The binder covers a surface of strands and loops on a YopX domain-containing protein from Paenibacillaceae, where aromatic and aliphatic side chains mix with acidic ones. The target sequence may represent just one domain of that protein.

Target: MREIKFRGKRVDNGEWVYGNLIGTDAIVGEIVDFTDEYFNTEFWYRVDPKTVGQYTGLKDRNSMEIYEGDIVHIIDNGFADKNDIQDFEEWLKDEDVISHEIDDEGWITYKYSRTKDVVVMDRFPVYWLKDETFGYEGEDLIYPSDCEVIGNIHEDTGQEEEE

The starting design is a minibinder of 86 residues: EVSFELNEELGELIAELAFDDFEDVIELAEENPDLTLIESEITNSDGDKVLKVAALTDKDGGTVVFIFAYKNGELISAIAYEQEEN

The two are predicted to dock like this:
């Protein structure tokens, strides 16, 4: 059974908070105590409902938790013969190669980014990222370890400090 | 630490229900496909206190929140209320 937790942006300061969802707009911590009249939690934050996303239960290749609304690169493995490649540096760029190794015989094993990023759409899928081209059709299994979280749909594009 | 009251009664949807357990809310959602259901469960560190939470949102954006409090599996309190819009 997957862990059930949510994130949302606090309405008072815009910072992300992580925890349990009450209604559509409150994220709270663990129960400290309760009676038949009230309950206490570690924290309680009002959040913007439009930013609320559920944890998928999955982590990316860098052990980052993947939430609904995250934008991910799909990272895959490749195998090539260097002797078939005319311009190696151009090939690395054209194939979006992230890392590679070349053995003594000229075989390249490499990791590369697929050509488009995808938005994590479903709250409940364990194995599925919404991309009609590479979806549930059975030829491509998309594992969390083949993904890298690069942002989410609730943030300004191009605002990452690490570029 | 923040407290939330469990003893408020709200919402016309609740007035139409005779429910004894959290599953009755789930059945309501299953019987009414125009409602969007969000489920949540909150526990303490010992696991003996559980809040089961359901948010039912209609197509116009109105949301009713149900909170059922269990101690050692026994229902001790239940409330429902209409969520106020900001």

All structures here are predicted, and every verdict on binding is computed from them rather than measured. Each round mutates the binder and compares it with the baseline, the leading design at that point.

Q: What do Ser40Trp and Val53Tyr, in the binder's second and third strands, do to the starting design?

A: Computed binding goes down sharply, and the pair is discarded. Binder Ser40 lies against target Leu21 and hydrogen-bonds to its backbone, while binder Val53 grazes target Leu21, Ile22 and Gly23. The mutant cannot be placed reliably on the target. Two large rings may crowd this patch, but neither can be blamed individually.

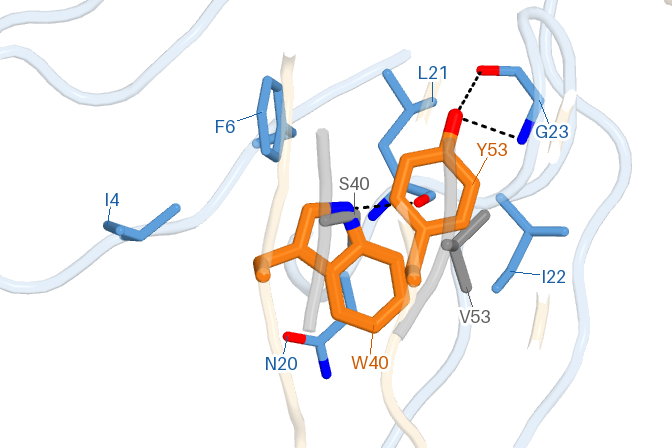
Ser40Trp and Val53Tyr near target Leu21, Ile22 and Gly23, with old side chains gray, new ones orange and target residues blue. Only one of the repeated predictions is pictured each time, with dashes for its possible hydrogen bonds; only those that persist from model to model count as bonds in the text.

Q: How does the design fare with Leu6Phe, in a loop, and Thr43Lys, in the second strand?

A: It is a better predicted binder and becomes the baseline. Binder Phe6 keeps leucine's contacts with target Glu37, Tyr38 and Phe39, including a backbone hydrogen bond to Glu37, and also reaches Asp36. Binder Lys43 simply preserves threonine's backbone bond to target Ile31. A broader ring on an aromatic patch is a plausible explanation, though the mutations are not separated.

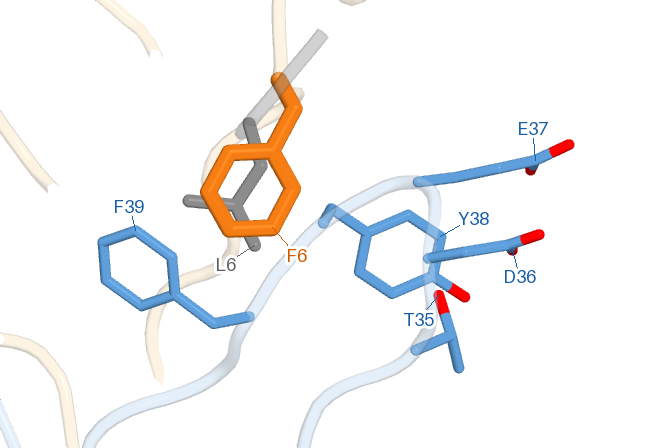
Leu6Phe beside target Asp36, Glu37, Tyr38 and Phe39.

Q: What follows from the loop mutations Val2Asn and Asn7Thr?

A: The pair is predicted to be beneficial and is carried forward. Binder Asn2 retains valine's backbone pairing with target Thr41, and its amide adds a side-chain hydrogen bond to that backbone. It touches target Phe43 in place of Trp44, and binder Glu1 leaves target Val32. Binder position 7 has no lasting contact before or after, so the added bond is the likelier cause.

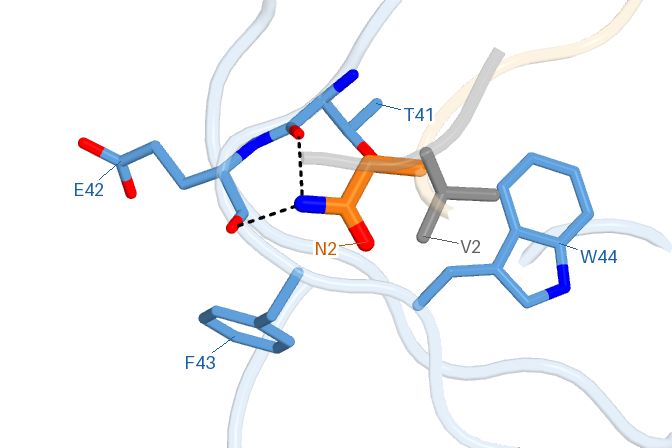
Val2Asn beside target Thr41, Glu42, Phe43 and Trp44.

Q: What is the effect of Phe4Trp in the first strand?

A: The mutant underperforms in silico, so the baseline stays. Binder Phe4 rests against target Phe39 and Trp44 and pairs with the Phe39 backbone. Tryptophan keeps only the Trp44 contact, and binder Ile38 loses touch with target Phe6. The larger ring probably disturbs the pairing of the strands.

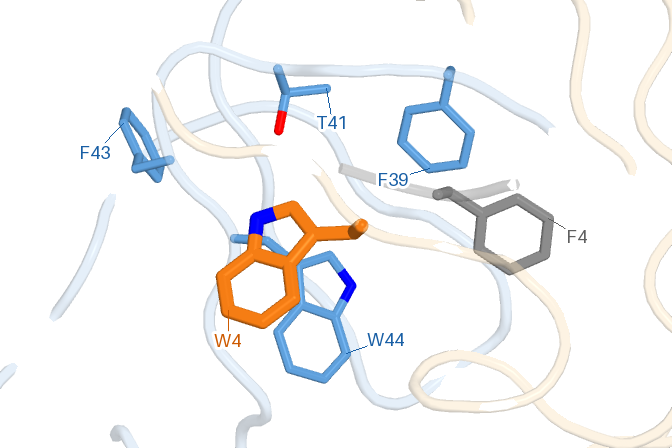
Phe4Trp near target Phe39 and Trp44, with the old binder superimposed on the new pose.

Q: How do Ser3Thr and Ser77Arg, in the first and fifth strands, turn out?

A: Computed binding goes up, and both are kept. Binder Thr3 maintains serine's hydrogen bond to target Asn40 and, with an extra methyl group, also meets Tyr38. Binder Ser77 only brushes target Asp36, whereas the longer arginine hydrogen-bonds to its backbone. Either addition could account for the gain.

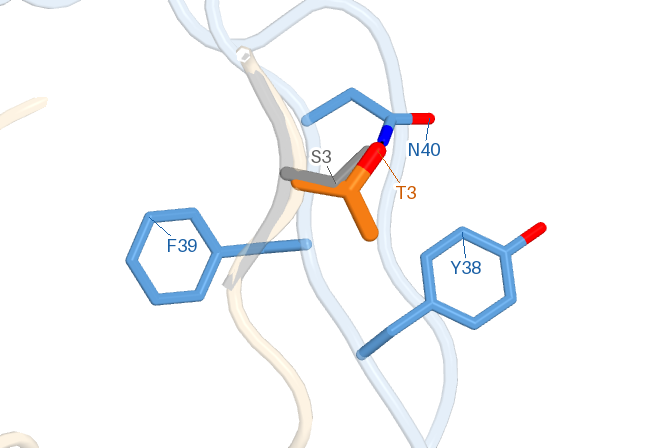
Ser3Thr beside target Tyr38, Phe39 and Asn40.

Q: What happens with Asn2Val alone?

A: The design is predicted to bind worse, and asparagine stays. Valine keeps the backbone pairing with target Thr41 and the Phe43 contact, but cannot make asparagine's side-chain bond, which in this baseline goes to the target Glu42 backbone. It regains target Trp44, while binder Glu1 picks up target Val32 and Glu42, and binder Ile76 meets target Thr35. The polar bond appears to matter more than these additions.

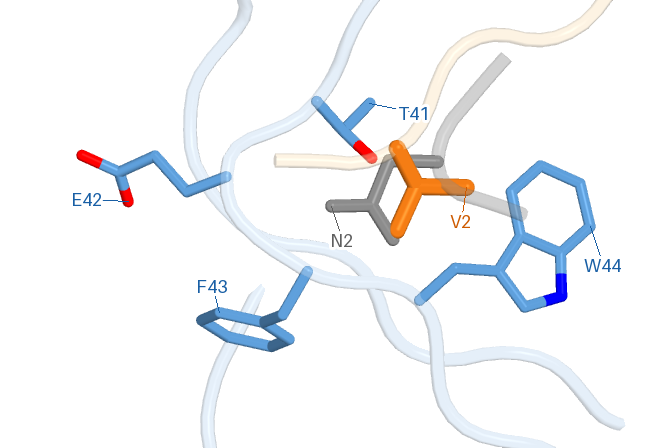
Asn2Val beside target Thr41, Glu42, Phe43 and Trp44.

Q: Where does Ala55Pro, in the third strand, leave the design?

A: It is a poorer predicted binder and is set aside. Both residues touch target Gly23, but binder Ser40 no longer lies against target Leu21, and binder Ile42 loses target Val28. New contacts from binder positions 2, 3 and 49 do not compensate. Proline lacks a backbone NH and fits strands badly, so it may distort the binding face.

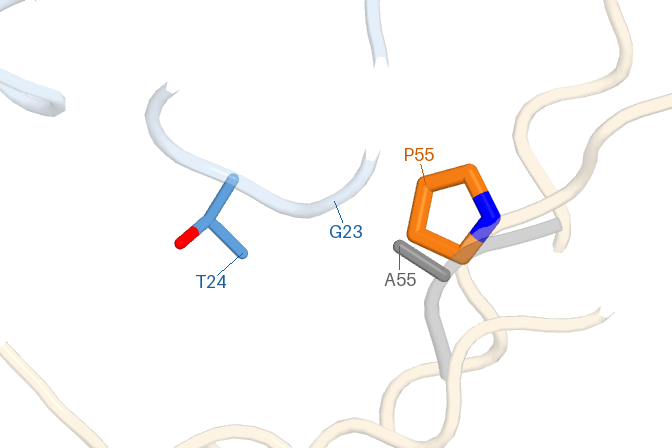
Ala55Pro next to target Gly23 and Thr24.

Q: What comes of Phe6Leu together with the loop mutation Ser45Lys?

A: This combination is predicted to be deleterious and is dropped. Binder Leu6 holds on to target Glu37, Tyr38 and Phe39 but falls short of Asp36. Binder position 45 only skims target Glu30 and Ile31 with either side chain. The result fits a preference for phenylalanine at binder position 6, although the lysine may contribute.

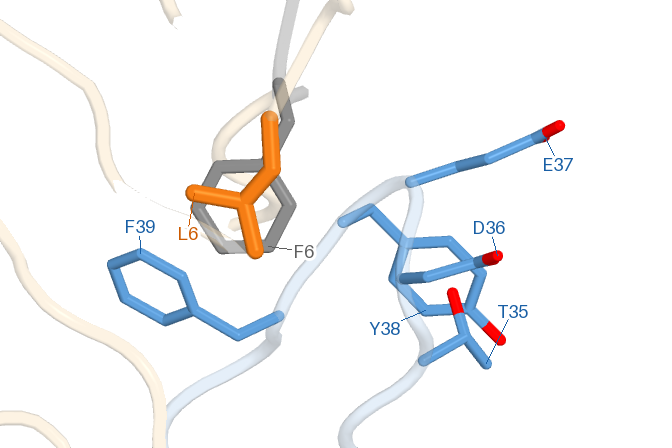
Phe6Leu beside target Asp36, Glu37, Tyr38 and Phe39.

Q: What about Leu51Tyr and Thr63Tyr, in the third and fourth strands?

A: Computed binding goes down, leaving the baseline unchanged. Binder Leu51 nestles among target Ile31, Phe34 and Phe39, and tyrosine loses Phe39. Binder Thr63 hardly reaches target Thr24, whereas Tyr63 meets Gly23 and hydrogen-bonds to Asp25. The binder shifts, and its Ser45 bonds to target Glu30, but its Phe6 loses target Tyr38, Phe39 and the Glu37 backbone bond. New polar contacts seem a poor exchange for that aromatic cluster.

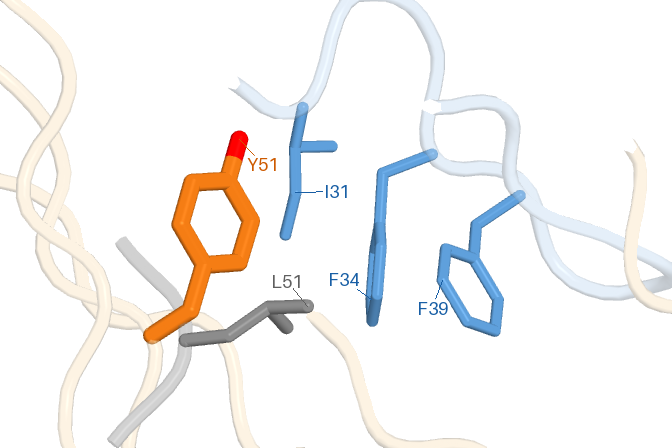
Leu51Tyr among target Ile31, Phe34 and Phe39.

Q: How does Asn2Val perform alongside Phe6Ile?

A: The double mutant is predicted to bind worse and is not kept. Binder Val2 again trades the side-chain bond for contact with target Trp44, and adds a backbone bond to target Asn40. Binder Ile6 loses target Asp36 and the Glu37 backbone bond. Since Asn2Val is unfavorable by itself, isoleucine's share is uncertain.

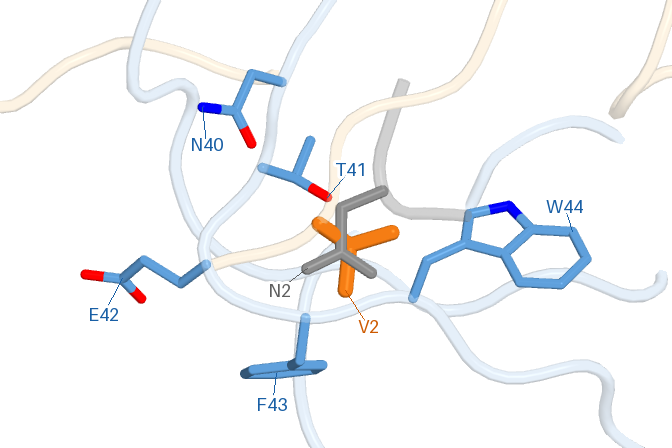
Asn2Val near target Asn40, Thr41, Phe43 and Trp44.

Q: What does Lys49Val do in the third strand?

A: It outperforms the baseline in silico and replaces it. Binder Lys49 forms a salt bridge with target Asp33 and touches Phe34, while valine keeps only Phe34. Binder Phe6 now reaches target Phe34 too, binder Ser40 meets target Phe6, and binder Asn2 bonds to the target Thr41 backbone, though binder Ile67 leaves target Phe39. A compact, strand-favoring hydrophobic residue may suit the Phe34 ring well enough to outweigh the salt bridge.

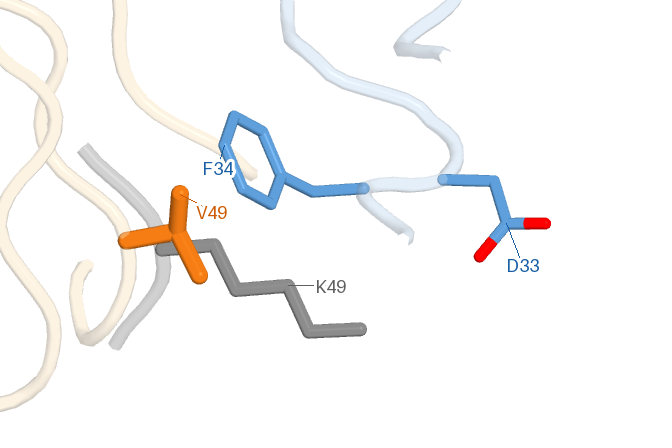
Lys49Val beside target Asp33 and Phe34.

Q: What is the result of Asn2Phe with Glu39Gln, which lies in the second strand?

A: The variant underperforms in silico and is rejected. Binder Phe2 exchanges target Phe43 for Trp44 and gains a backbone bond to Asn40, but has no side-chain bond to Thr41. Binder position 39 stays marginal to target Ile4 and Phe6. As with valine, the missing amide is the likely cost.

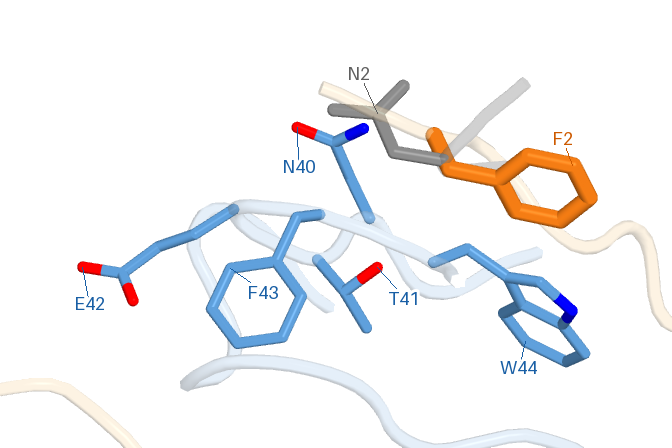
Asn2Phe near target Asn40, Thr41, Phe43 and Trp44.

Q: How do Asn2Ser and the second-strand mutation Ile42Tyr affect the design?

A: It becomes a much poorer predicted binder, so neither is retained. Binder Ile42 fits among target Asn20, Ile22, Val28, Glu30 and Ile31, and binder Asn2 bonds to target Thr41. No dependable arrangement emerges for the mutant complex. Tyrosine may overfill the site and serine may be too short, but their effects cannot be separated.

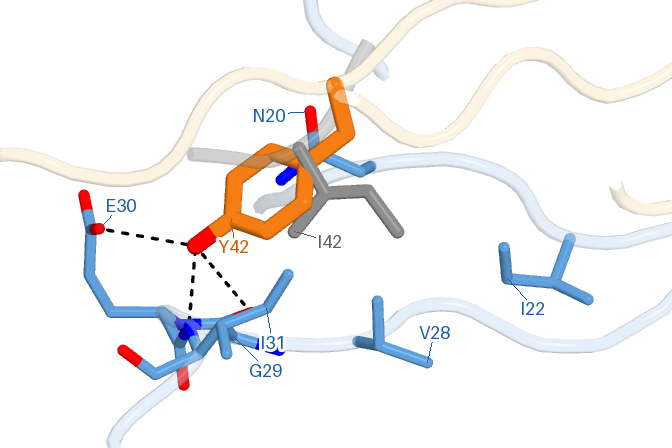
Ile42Tyr among target Asn20, Ile22, Val28, Glu30 and Ile31.

Q: What do the loop mutations Phe6Met and Asn44Ser bring?

A: Together they are predicted to be roughly neutral, and the baseline stands. Binder Met6 reproduces phenylalanine's contacts with target Phe34, Glu37, Tyr38 and Phe39, including the backbone bond. Binder Ser44 touches target Ile31 as asparagine does, and binder Ser45 gains bonds to target Glu30 and Ile31. Methionine's long, flexible chain can apparently stand in for the ring, unless those new bonds mask a loss.

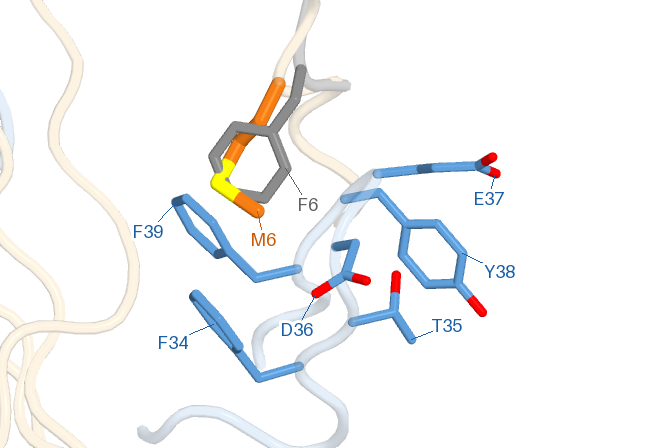
Phe6Met beside target Phe34, Glu37, Tyr38 and Phe39.

Q: What happens with Ile67Thr and Ala69Ile in the fourth strand?

A: Computed binding goes down steeply, and both are discarded. Binder Thr67 loses isoleucine's faint contact with target Ile22. Binder Ile69 touches target Phe34 as alanine does, but binder Leu51 loses that ring and binder Ile42 loses target Glu30. Binder Phe4 and Ile38 gain target Ile22 and Leu21, respectively. Crowding at Phe34 or weaker packing within the binder is possible, but the contacts do not fully explain so large a drop.

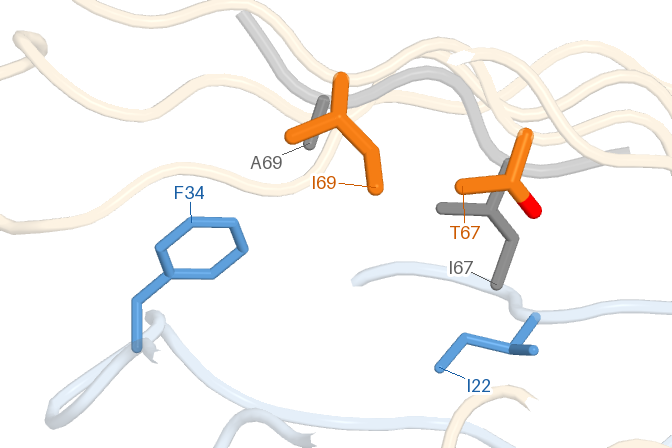
Ala69Ile and Ile67Thr near target Phe34 and Ile22.

The best design overall is the baseline from round 11, which has a confidently modelled interface and is predicted to bind far better than the start. It carries Val2Asn, Ser3Thr, Leu6Phe, Asn7Thr, Thr43Lys, Lys49Val and Ser77Arg.

Final design: ENTFEFTEELGELIAELAFDDFEDVIELAEENPDLTLIESEIKNSDGDVVLKVAALTDKDGGTVVFIFAYKNGELIRAIAYEQEEN

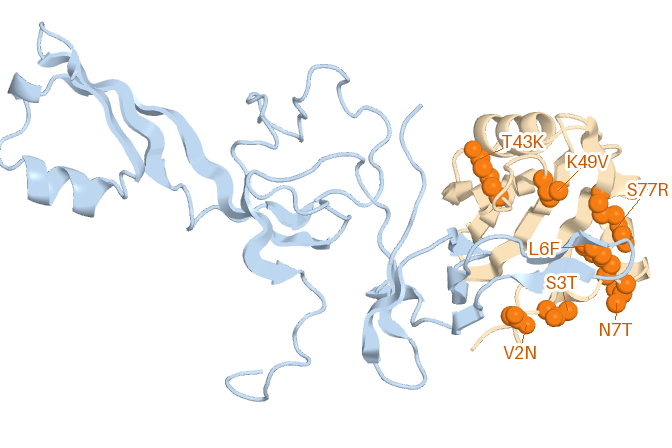
The whole final complex, with the target pale blue, the binder pale orange and side chains that differ from the start as orange spheres.

For this target, the predictions favor a binder whose positions 2, 4 and 6 pair with the backbone of target Thr41, Phe39 and Glu37. They prefer hydrogen-bonding asparagine at binder position 2, phenylalanine at 4, and phenylalanine or perhaps methionine at 6. Around target Ile22, Ile31 and Phe34, they favor modest hydrophobic side chains: binder Ile42, Val49, Leu51 and Ala69. Binder Ser40 and Ala55 provide small side chains against target Leu21 and Gly23, while binder Thr3 and Arg77, favored as a pair, reach target Tyr38 and Asp36.

The predictions argue against tryptophan at binder position 4, proline at 55, and valine or phenylalanine at 2. Bulkier residues at binder positions 40, 42, 51, 53, 63 and 69, and threonine at 67, also look risky, though each is tested only in combination. Preserving the backbone pairing and the fit around the target's aromatic rings appears more useful than collecting extra contacts or keeping the salt bridge to target Asp33.